# Shaping an antibody Fv against a DUF1488 protein

The target is a DUF1488 domain-containing protein from Burkholderiales.

Target sequence: MMAIHFPRRPGVYTINTTVAFPAQLNGFDVICEIAVEAPQDHFGASSASGPNLVAAFEANRAMIEVIAREKLPQRAPAGRCVLESADF

Starting Fv, with VH and VL each numbered sequentially: VH: QVQLQESGPGLVKPSETLSLTCTVSGYSITSMYAWNWIRQPFGKGLEWMGYINYEGKIIFNPSLKNRVTISRDTSKNQFSLKLSSVTAADTAVYYCARSDFYGTIDYWGQGTTVTVSS VL: DIQMTQSPSSLSASVGDRVTITCRASQDLFDRLNWYQQKPGKAPKLLIYYADNLESGVPSRFSGSGSGTDYTFTISSLQPEDIATYFCQQNPDYPTTFGGGTKLEIK

Predicted starting complex, target first:
């Protein structure tokens, strides 16, 4: 049985032009990322600036975490769980 | 041991394009990290110009108003800067630098001085 | 853009003194702040990352502290080789921005 938990730490803009947020899969830390186009396409981010992308992420975090929970088992073995616009 | 070395002309005429190359040794620019250009006008602070990351994604400082182009040549393990339409205000020491996932800069080149003058 | 205000802009102190430099950000950095040392004619060198983590090989007299928008860099006992300009850098957002620098001199 897989246990998935999302710690309540702020999203962080990264060198991959993503917003990163933490997850745990069966007690192991995994970095989740959401690509910049997904907040622009689905969550009302008006620009690619870090503050706007983090704000759009935080405002929609509950939904983003639902999608991340679905994708984590398949994507975490690659070392990162990256969500793209197509995942929504 | 990771080393970064800037190269290019030290003198550029106004309105022309400044062009610099960073040669990286001891680490592949496609493996990880972001590969940055940062400048410092004499006696002034540091200004980040942009990066190209290990996947080839590029971002620029919007203050430079689309004058900046960054590219790479992975076969030579090099990345390059072009700055168009230069003026005297672009006279500075130019550094290439490596930053980690969170943007901490852990390796800097020695810097190269570029003077914009007739 | 996140603005970084660094103070003082210059500082003169004696060997053995405790030196404190501050950076204030225009918004919360979530501890994503670095400190660099730049000796005359040289590139900056990373001293402290993530507000309070000492980079490998950096002497223990250097330290960082702070949170939110207010961050502090401290040299516990100033040494002659610490003559340099010191910069902070915020890195939760792009463009990454630097404080204006603090030029440190020995009396």
């Amino acid at each position: 049985m897989m246990a998935i938990h999302f710690p309540r730490r702020p999203g962080v803009y990264t060198i991959n032009t993503t917003v990163a947020f933490p997850a745990q899969l069966n007690g192991f830390d995994v970095i989740c990322e959401i690509a910049v186009e997904a907040p622009q396409d689905h969550f009302g981010a008006s620009s690619a600036s870090g503050p706007n992308l983090v704000a759009a992420f935080e405002a929609n975090r509950a939904m983003i975490e639902v999608i991340a929970r679905e994708k984590l088992p398949q994507r975490a073995p690659a070392g990162r769980c990256v969500l793209e616009s197509a995942d929504f | 041991q990771v080393q970064l070395q800037e190269s290019g002309p030290g003198l550029v005429k106004p309105s022309e394009t400044l062009s610099l190359t960073c040669t990286v040794s001891g680490y592949s620019i496609t493996s990880m990290y972001a590969w940055n250009w940062i400048r410092q006008p004499f006696g002034k602070g540091l200004e980040w110009m942009g990066y190209i990351n290990y996947e080839g994604k590029i971002i620029f400082n919007p203050s430079l108003k689309n004058r900046v182009t960054i590219s790479r040549d992975t076969s030579k393990n090099q990345f390059s800067l072009k700055l168009s339409s230069v003026t005297a205000a672009d006279t500075a020491v130019y550094y290439c630098a490596r930053s980690d996932f969170y943007g901490t800069i852990d390796y800097w080149g020695q810097g190269t001085t570029v003077t914009v003058s007739s | 853009d996140i603005q970084m205000t660094q103070s003082p802009s210059s500082l003169s102190a004696s060997v053995g003194d405790r030196v404190t430099i501050t950076c204030r950000a225009s918004q919360d950095l979530f501890d994503r702040l670095n400190w660099y040392q730049q000796k005359p004619g040289k590139a900056p060198k990373l001293l402290i990352y993530y507000a309070d983590n000492l980079e490998s090989g950096v002497p223990s007299r250097f330290s960082g502290s702070g949170s939110g928008t207010d961050y502090t860099f401290t040299i516990s006992s100033l040494q002659p080789e610490d003559i340099a300009t010191y910069f902070c850098q915020q890195n939760p957002d792009y463009p990454t921005t630097f404080g204006g620098g603090t030029k440190l001199e020995i009396k």

All structures and effects described here come from computation, not from experiment.

## CDR-L1 and the target's P10 to V12

If VL F30L and VL R32L are introduced together, as in the first trial, binding is predicted to weaken. In the starting design, VL F30 rests against target P10, while VL R32 only grazes V12 on a target strand. With both leucines in place, the model cannot settle on a reliable pose, so there are no new contacts to read. Losing an aromatic ring beside a proline could matter, as could making a polar position greasy, but the trial cannot separate the two. The starting sequence remains the working design.

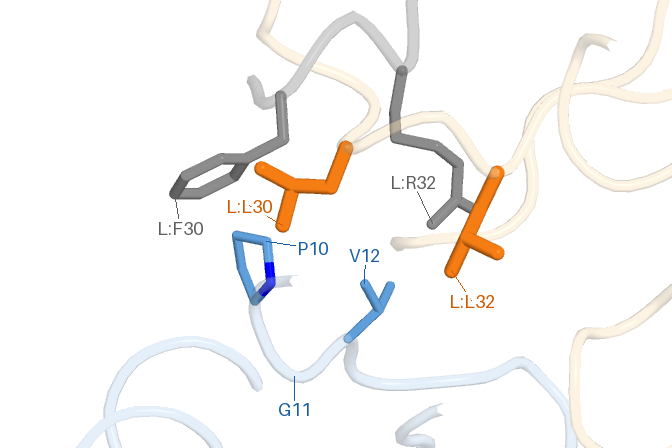
VL F30L and VL R32L near target P10, G11 and V12, with old side chains in gray, new ones in orange and target residues in blue. Each close-up shows one of several predicted models, with close polar atoms joined by dashes; the text counts only contacts that most of the models share.

## The VH loops around target I15 and N16

With VH K57I present, the binder's hold on the target is expected to loosen. VH K57, in CDR-H2, donates a hydrogen bond to the backbone of target N16, which lies in a loop. Isoleucine cannot make that bond, and its branch close to the main chain may make it awkward to fit here. The variant has no dependable pose to test that idea against, and the lysine stays.

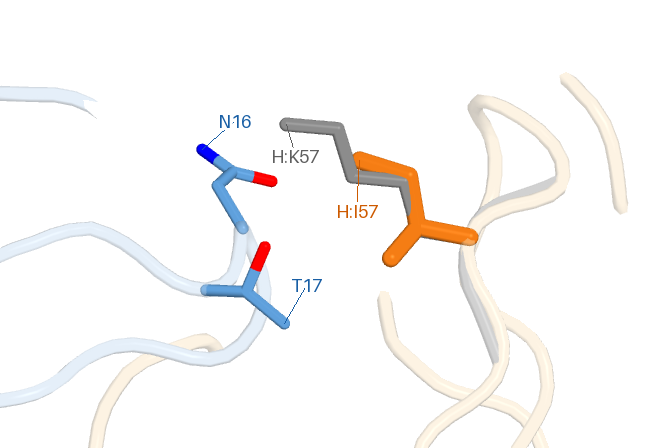
VH K57I near target N16 and T17, with the variant laid onto the earlier design's pose.

VH S99A, compared with the working design, produces tighter predicted binding. This CDR-H3 position only brushes target I15, whether it holds serine or alanine. Dropping a hydroxyl beside a hydrophobic side chain may be favorable, but the contacts do not explain the gain. The one difference they show is a loss, with VL F30 no longer lying against target P10. VH A99 joins the working design.

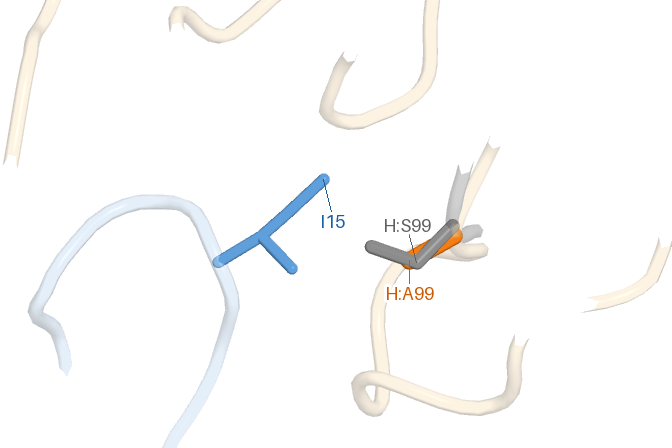
VH S99A beside target I15.

Modelling VH Y51L together with VL R32H suggests much poorer binding. VH Y51, in CDR-H2, does two jobs: it packs against target I15 and hydrogen-bonds to that residue's backbone. Leucine keeps the hydrophobic character but has neither the ring nor the hydroxyl. VL R32, which by now leans on target V12, becomes a shorter, stiffer histidine. No trustworthy pose emerges, and although the tyrosine is a natural suspect, either replacement could contribute. Both are dropped.

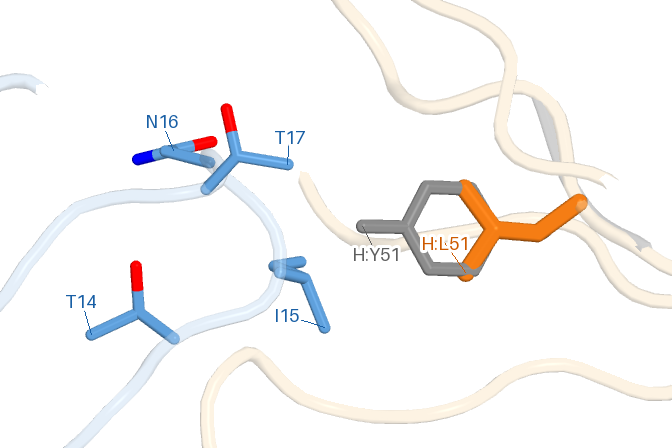
VH Y51L near target T14, I15, N16 and T17, with the variant laid onto the earlier design's pose.

The variant carrying VH Y33V, VH Y51F and VH F101S, modelled with the target, appears to be a weaker binder. VH Y33, in CDR-H1, has only a glancing contact with target I15. At VH 51, phenylalanine retains the ring but gives up the hydroxyl that reaches the I15 backbone.

VH F101, in CDR-H3, spreads over target T14, A20, I31 and E33, all on strands, and its main chain hydrogen-bonds to that of I15. Serine could in principle keep that bond, but it is too small to cover the patch. The pose is again uncertain, the loss cannot be pinned on any one replacement, and none is kept.

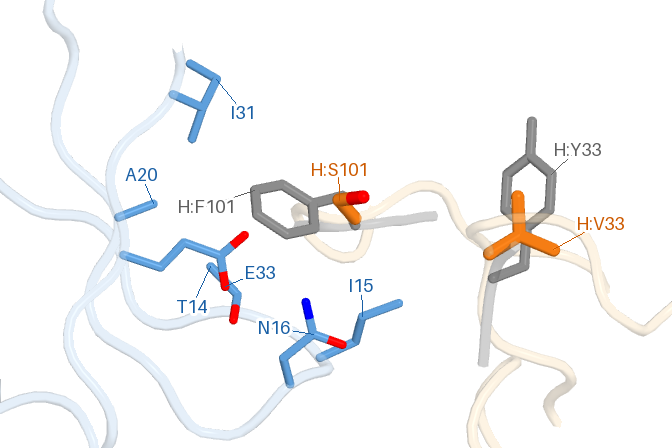
VH F101S and VH Y33V with target T14, I15, N16, A20, I31 and E33.

## CDR-H3 and CDR-L3 on the target's strands

The predicted effect of VH F101L with VL Y94R, judged against the working design, is an improvement. VH L101 covers less ground than phenylalanine, letting go of target A20 and E33, but it still packs on T14 and I31 and preserves the main-chain bond to I15. An aromatic ring does not seem to be required there.

In CDR-L3, VL Y94 simply lies against target Y13. Arginine keeps that packing and adds hydrogen bonds to target Y13 and T17, as its long stem and polar tip allow. Those bonds are a plausible source of the gain, though this trial alone cannot divide the credit. Both replacements are carried forward.

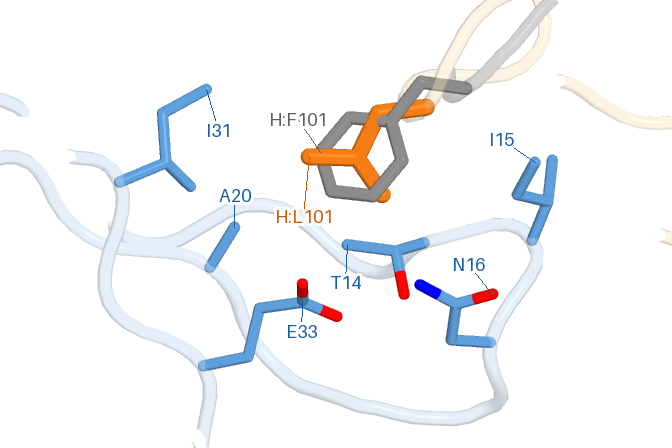
VH F101L among target T14, I15, N16, A20, I31 and E33.

## CDR-H2 along the target's I15 to T17

If VH Y51G is introduced on its own, binding is predicted to weaken. Glycine makes no lasting contact with the target, so both the packing on I15 and the bond to its backbone disappear. The damage also spreads: VH N53 loses its own hydrogen bond to the I15 backbone, and VH L101 comes away from target I31.

The tyrosine therefore appears to help hold its neighbors in position as well as touching the target itself. That fits the earlier losses in variants with leucine or phenylalanine here. VH Y51 stays.

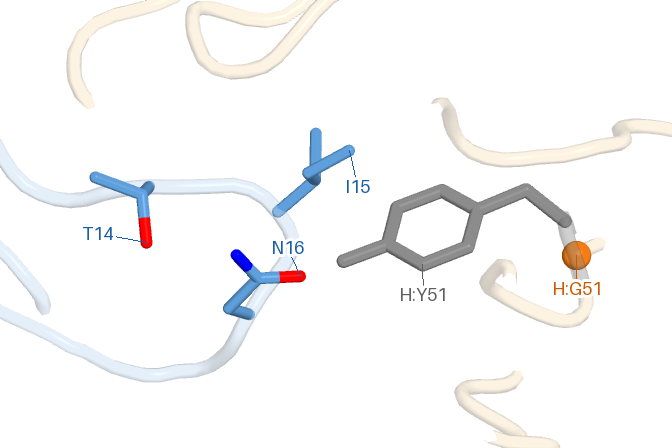
VH Y51G beside target T14, I15 and N16.

Provided VH K57L is present, the modelled hold on the target tightens. In the current working design, VH K57 hydrogen-bonds to target T17. Leucine gives that up and packs against target N16 instead, while VL R94 also loses its bond to T17.

Hydrogen bonds at a protein's surface compete with water, so a snug nonpolar contact can be worth more. Isoleucine fared worse at this position, which suggests that shape matters as well as hydrophobicity, since leucine branches farther from the main chain. The comparison is imperfect, however, because isoleucine was tried in an earlier design. VH L57 is adopted.

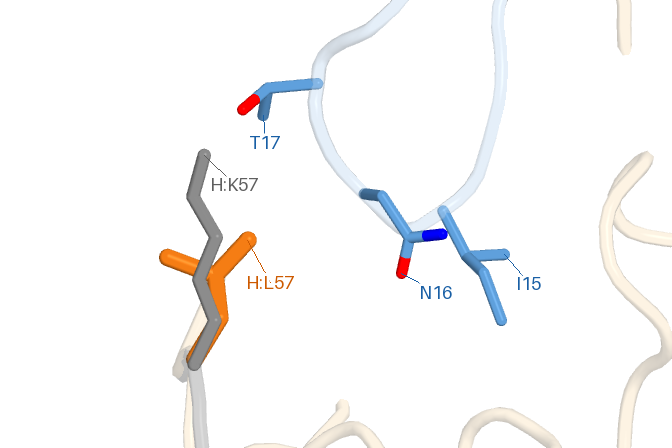
VH K57L with target I15, N16 and T17.

VH E55W, set against the working design, produces far looser predicted binding. At this stage VH E55 forms a salt bridge with R80, in another target loop. Tryptophan removes the negative charge and puts a large, rigid ring system into CDR-H2, and the model finds no convincing placement for the binder. The lost bridge, the added bulk or both could be responsible. The glutamate is retained.

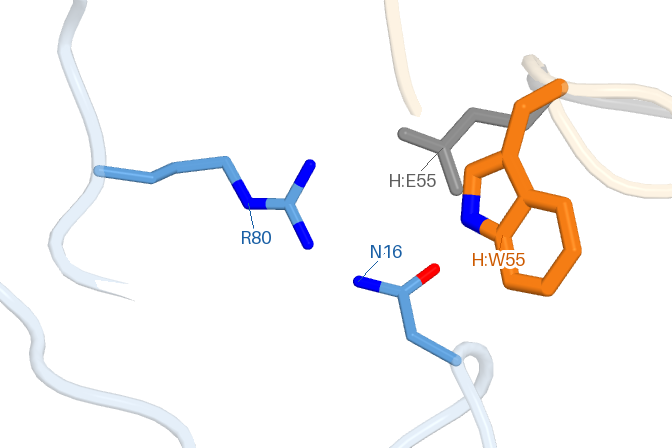
VH E55W near target N16 and R80, with the variant laid onto the earlier design's pose.

## VL beside target V12 and Y13

Evaluating VL R32Q in the model suggests better binding. Glutamine packs on target V12 just as arginine does, and elsewhere VH L57 gains a contact with target T17. A shorter, neutral side chain may sit more comfortably beside the valine, though the local contacts reveal little. Leucine and histidine at this position appeared only in weaker variants with a second replacement, so removing the charge cannot be assumed to be enough. VL Q32 enters the working design.

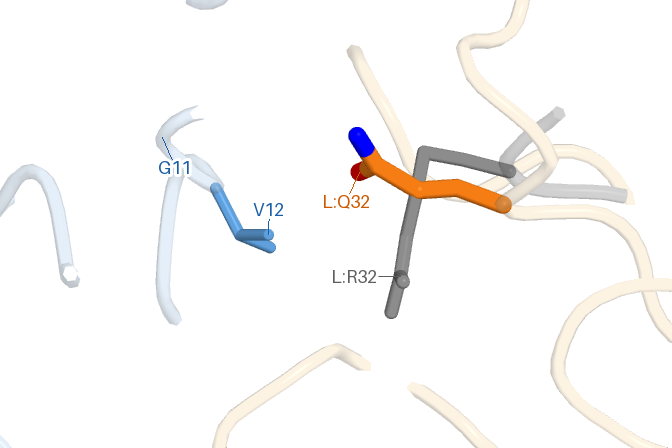
VL R32Q next to target G11 and V12.

The VL R94Y variant, which restores the starting residue, is seemingly a weaker binder in the modelled complex. VL R94 now packs on target Y13 and hydrogen-bonds to the backbone of T14. Tyrosine maintains the packing but loses the bond.

Because this is the only replacement, it shows that the model prefers arginine here in its own right, probably for its ability to reach the strand's backbone. It does not tell us whether VH F101L, which arrived alongside the arginine, also helped. VL R94 stays.

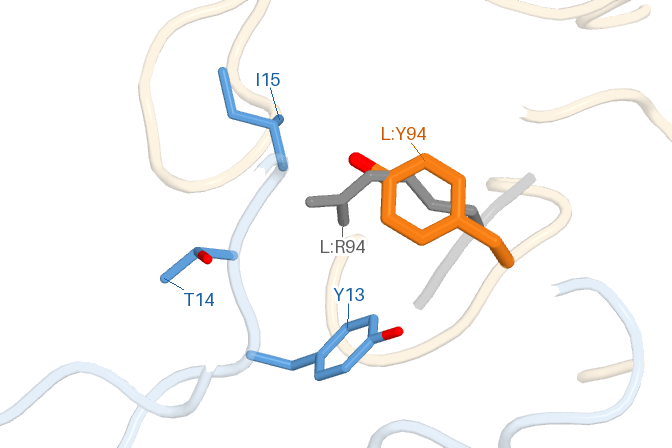
VL R94Y with target Y13, T14 and I15.

## CDR-H1 and the rim of the interface

The computed effect of VH M32E with VL N91S is roughly neutral. Neither position, in CDR-H1 and CDR-L3 respectively, keeps up a contact with the target before or after the replacement. The new glutamate finds no partner, and the working design is left as it is.

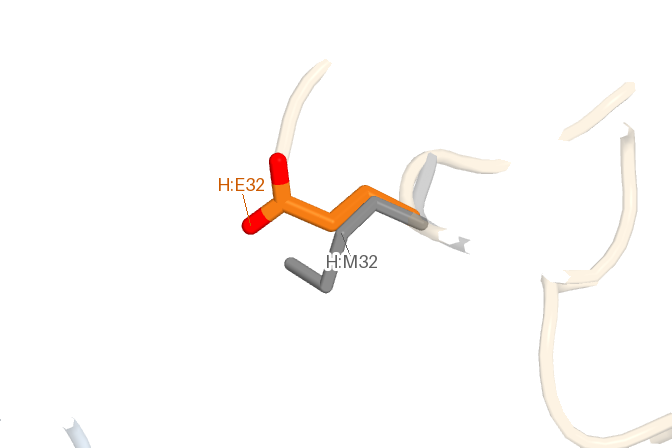
VH M32E, with no target residue close enough to be drawn.

If VH M32E is introduced along with VH E55K and VH T104I, binding is predicted to improve. This time VH E32 forms a salt bridge with target R80, and VH L101 packs against that arginine too, although VH L57 loses touch with target T17. VH E55 has already drifted from R80 in the working design and only skims target N16, as does the lysine that replaces it. VH 104, in CDR-H3, makes no regular target contact as either threonine or isoleucine.

One reading is that reversing the charge at VH 55 leaves target R80 free to pair with VH E32. That would explain why the same glutamate found no partner in the previous trial, but no variant isolates the cause. All three replacements are carried forward.

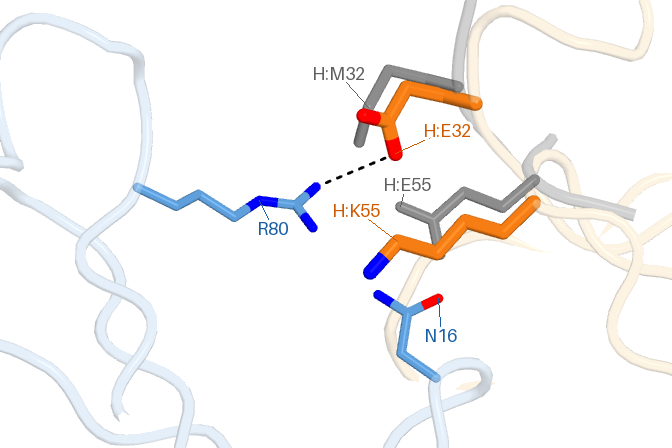
VH E55K and VH M32E with target N16 and R80.

With VH Y33H in place, the binder's predicted hold stays about the same. Tyrosine and histidine both make only a faint contact with target I15, so a smaller flat ring seems to serve about as well. With no clear gain, the tyrosine remains.

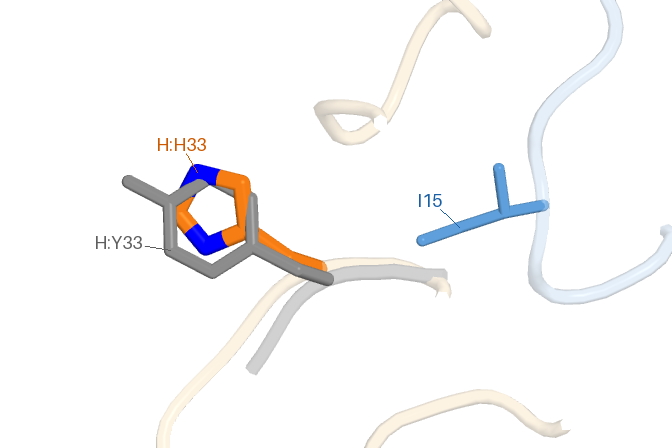
VH Y33H near target I15.

VH Y33I, compared with the working design, produces looser binding in the model. Isoleucine grazes target I15 just as the rings do, so the contacts offer no explanation. A side chain branched near the backbone may support CDR-H1 less well than a ring, which would fit both the tolerated histidine and the weaker variant that included valine. The replacement is not kept.

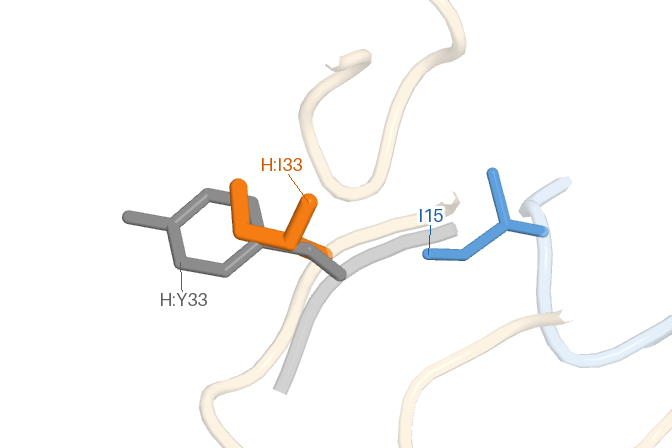
VH Y33I near target I15.

## The complete interface

The best design overall carries VH M32E, E55K, K57L, S99A, F101L and T104I, together with VL R32Q and Y94R. Its modelled interface is confident, and it is predicted to bind far better than the starting Fv.

Final sequence: VH: QVQLQESGPGLVKPSETLSLTCTVSGYSITSEYAWNWIRQPFGKGLEWMGYINYKGLIIFNPSLKNRVTISRDTSKNQFSLKLSSVTAADTAVYYCARADLYGIIDYWGQGTTVTVSS VL: DIQMTQSPSSLSASVGDRVTITCRASQDLFDQLNWYQQKPGKAPKLLIYYADNLESGVPSRFSGSGSGTDYTFTISSLQPEDIATYFCQQNPDRPTTFGGGTKLEIK

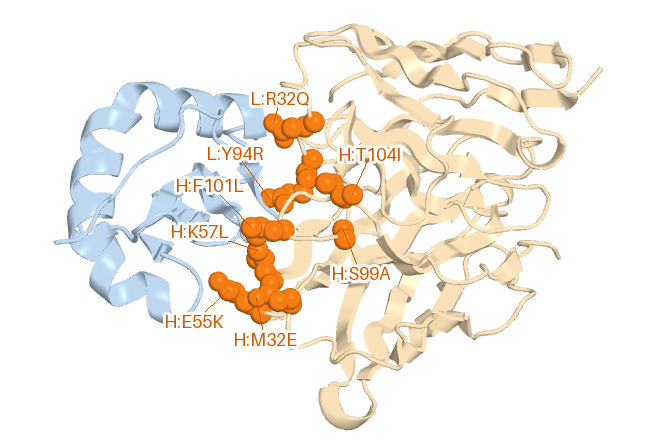
The whole final complex, with the target in pale blue, the binder in pale orange and side chains that differ from the start as orange spheres.

The predictions favor a binder that grips the target's V12 to N16 stretch by both side chains and backbone. At the center, target I15 is packed by VH A34 and Y51, and its backbone is bonded by VH Y51, N53 and the main chain of L101. Target N16 takes hydrogen bonds from VH N53 and Y54, and packing from VH Y54 and L57. VH 101 suits a sizeable hydrophobic residue, with leucine enough to cover target T14 and I31.

Around that core, the models favor arginine at VL 94 to engage target Y13 and the T14 backbone, and glutamine at VL 32, which shares target V12 with VH Y102. Alanine is preferred to serine at VH 99. VL D93 meets target S49, G50 and P51, and an acidic partner for target R80, finally VH E32, accompanies the best prediction.

The predictions argue against replacing VH Y51, putting tryptophan at VH 55, using isoleucine at VH 33 or 57, or returning VL 94 to tyrosine. Serine at VH 101 and paired leucines at VL 30 and 32 also warrant caution, though none of those replacements was tested alone.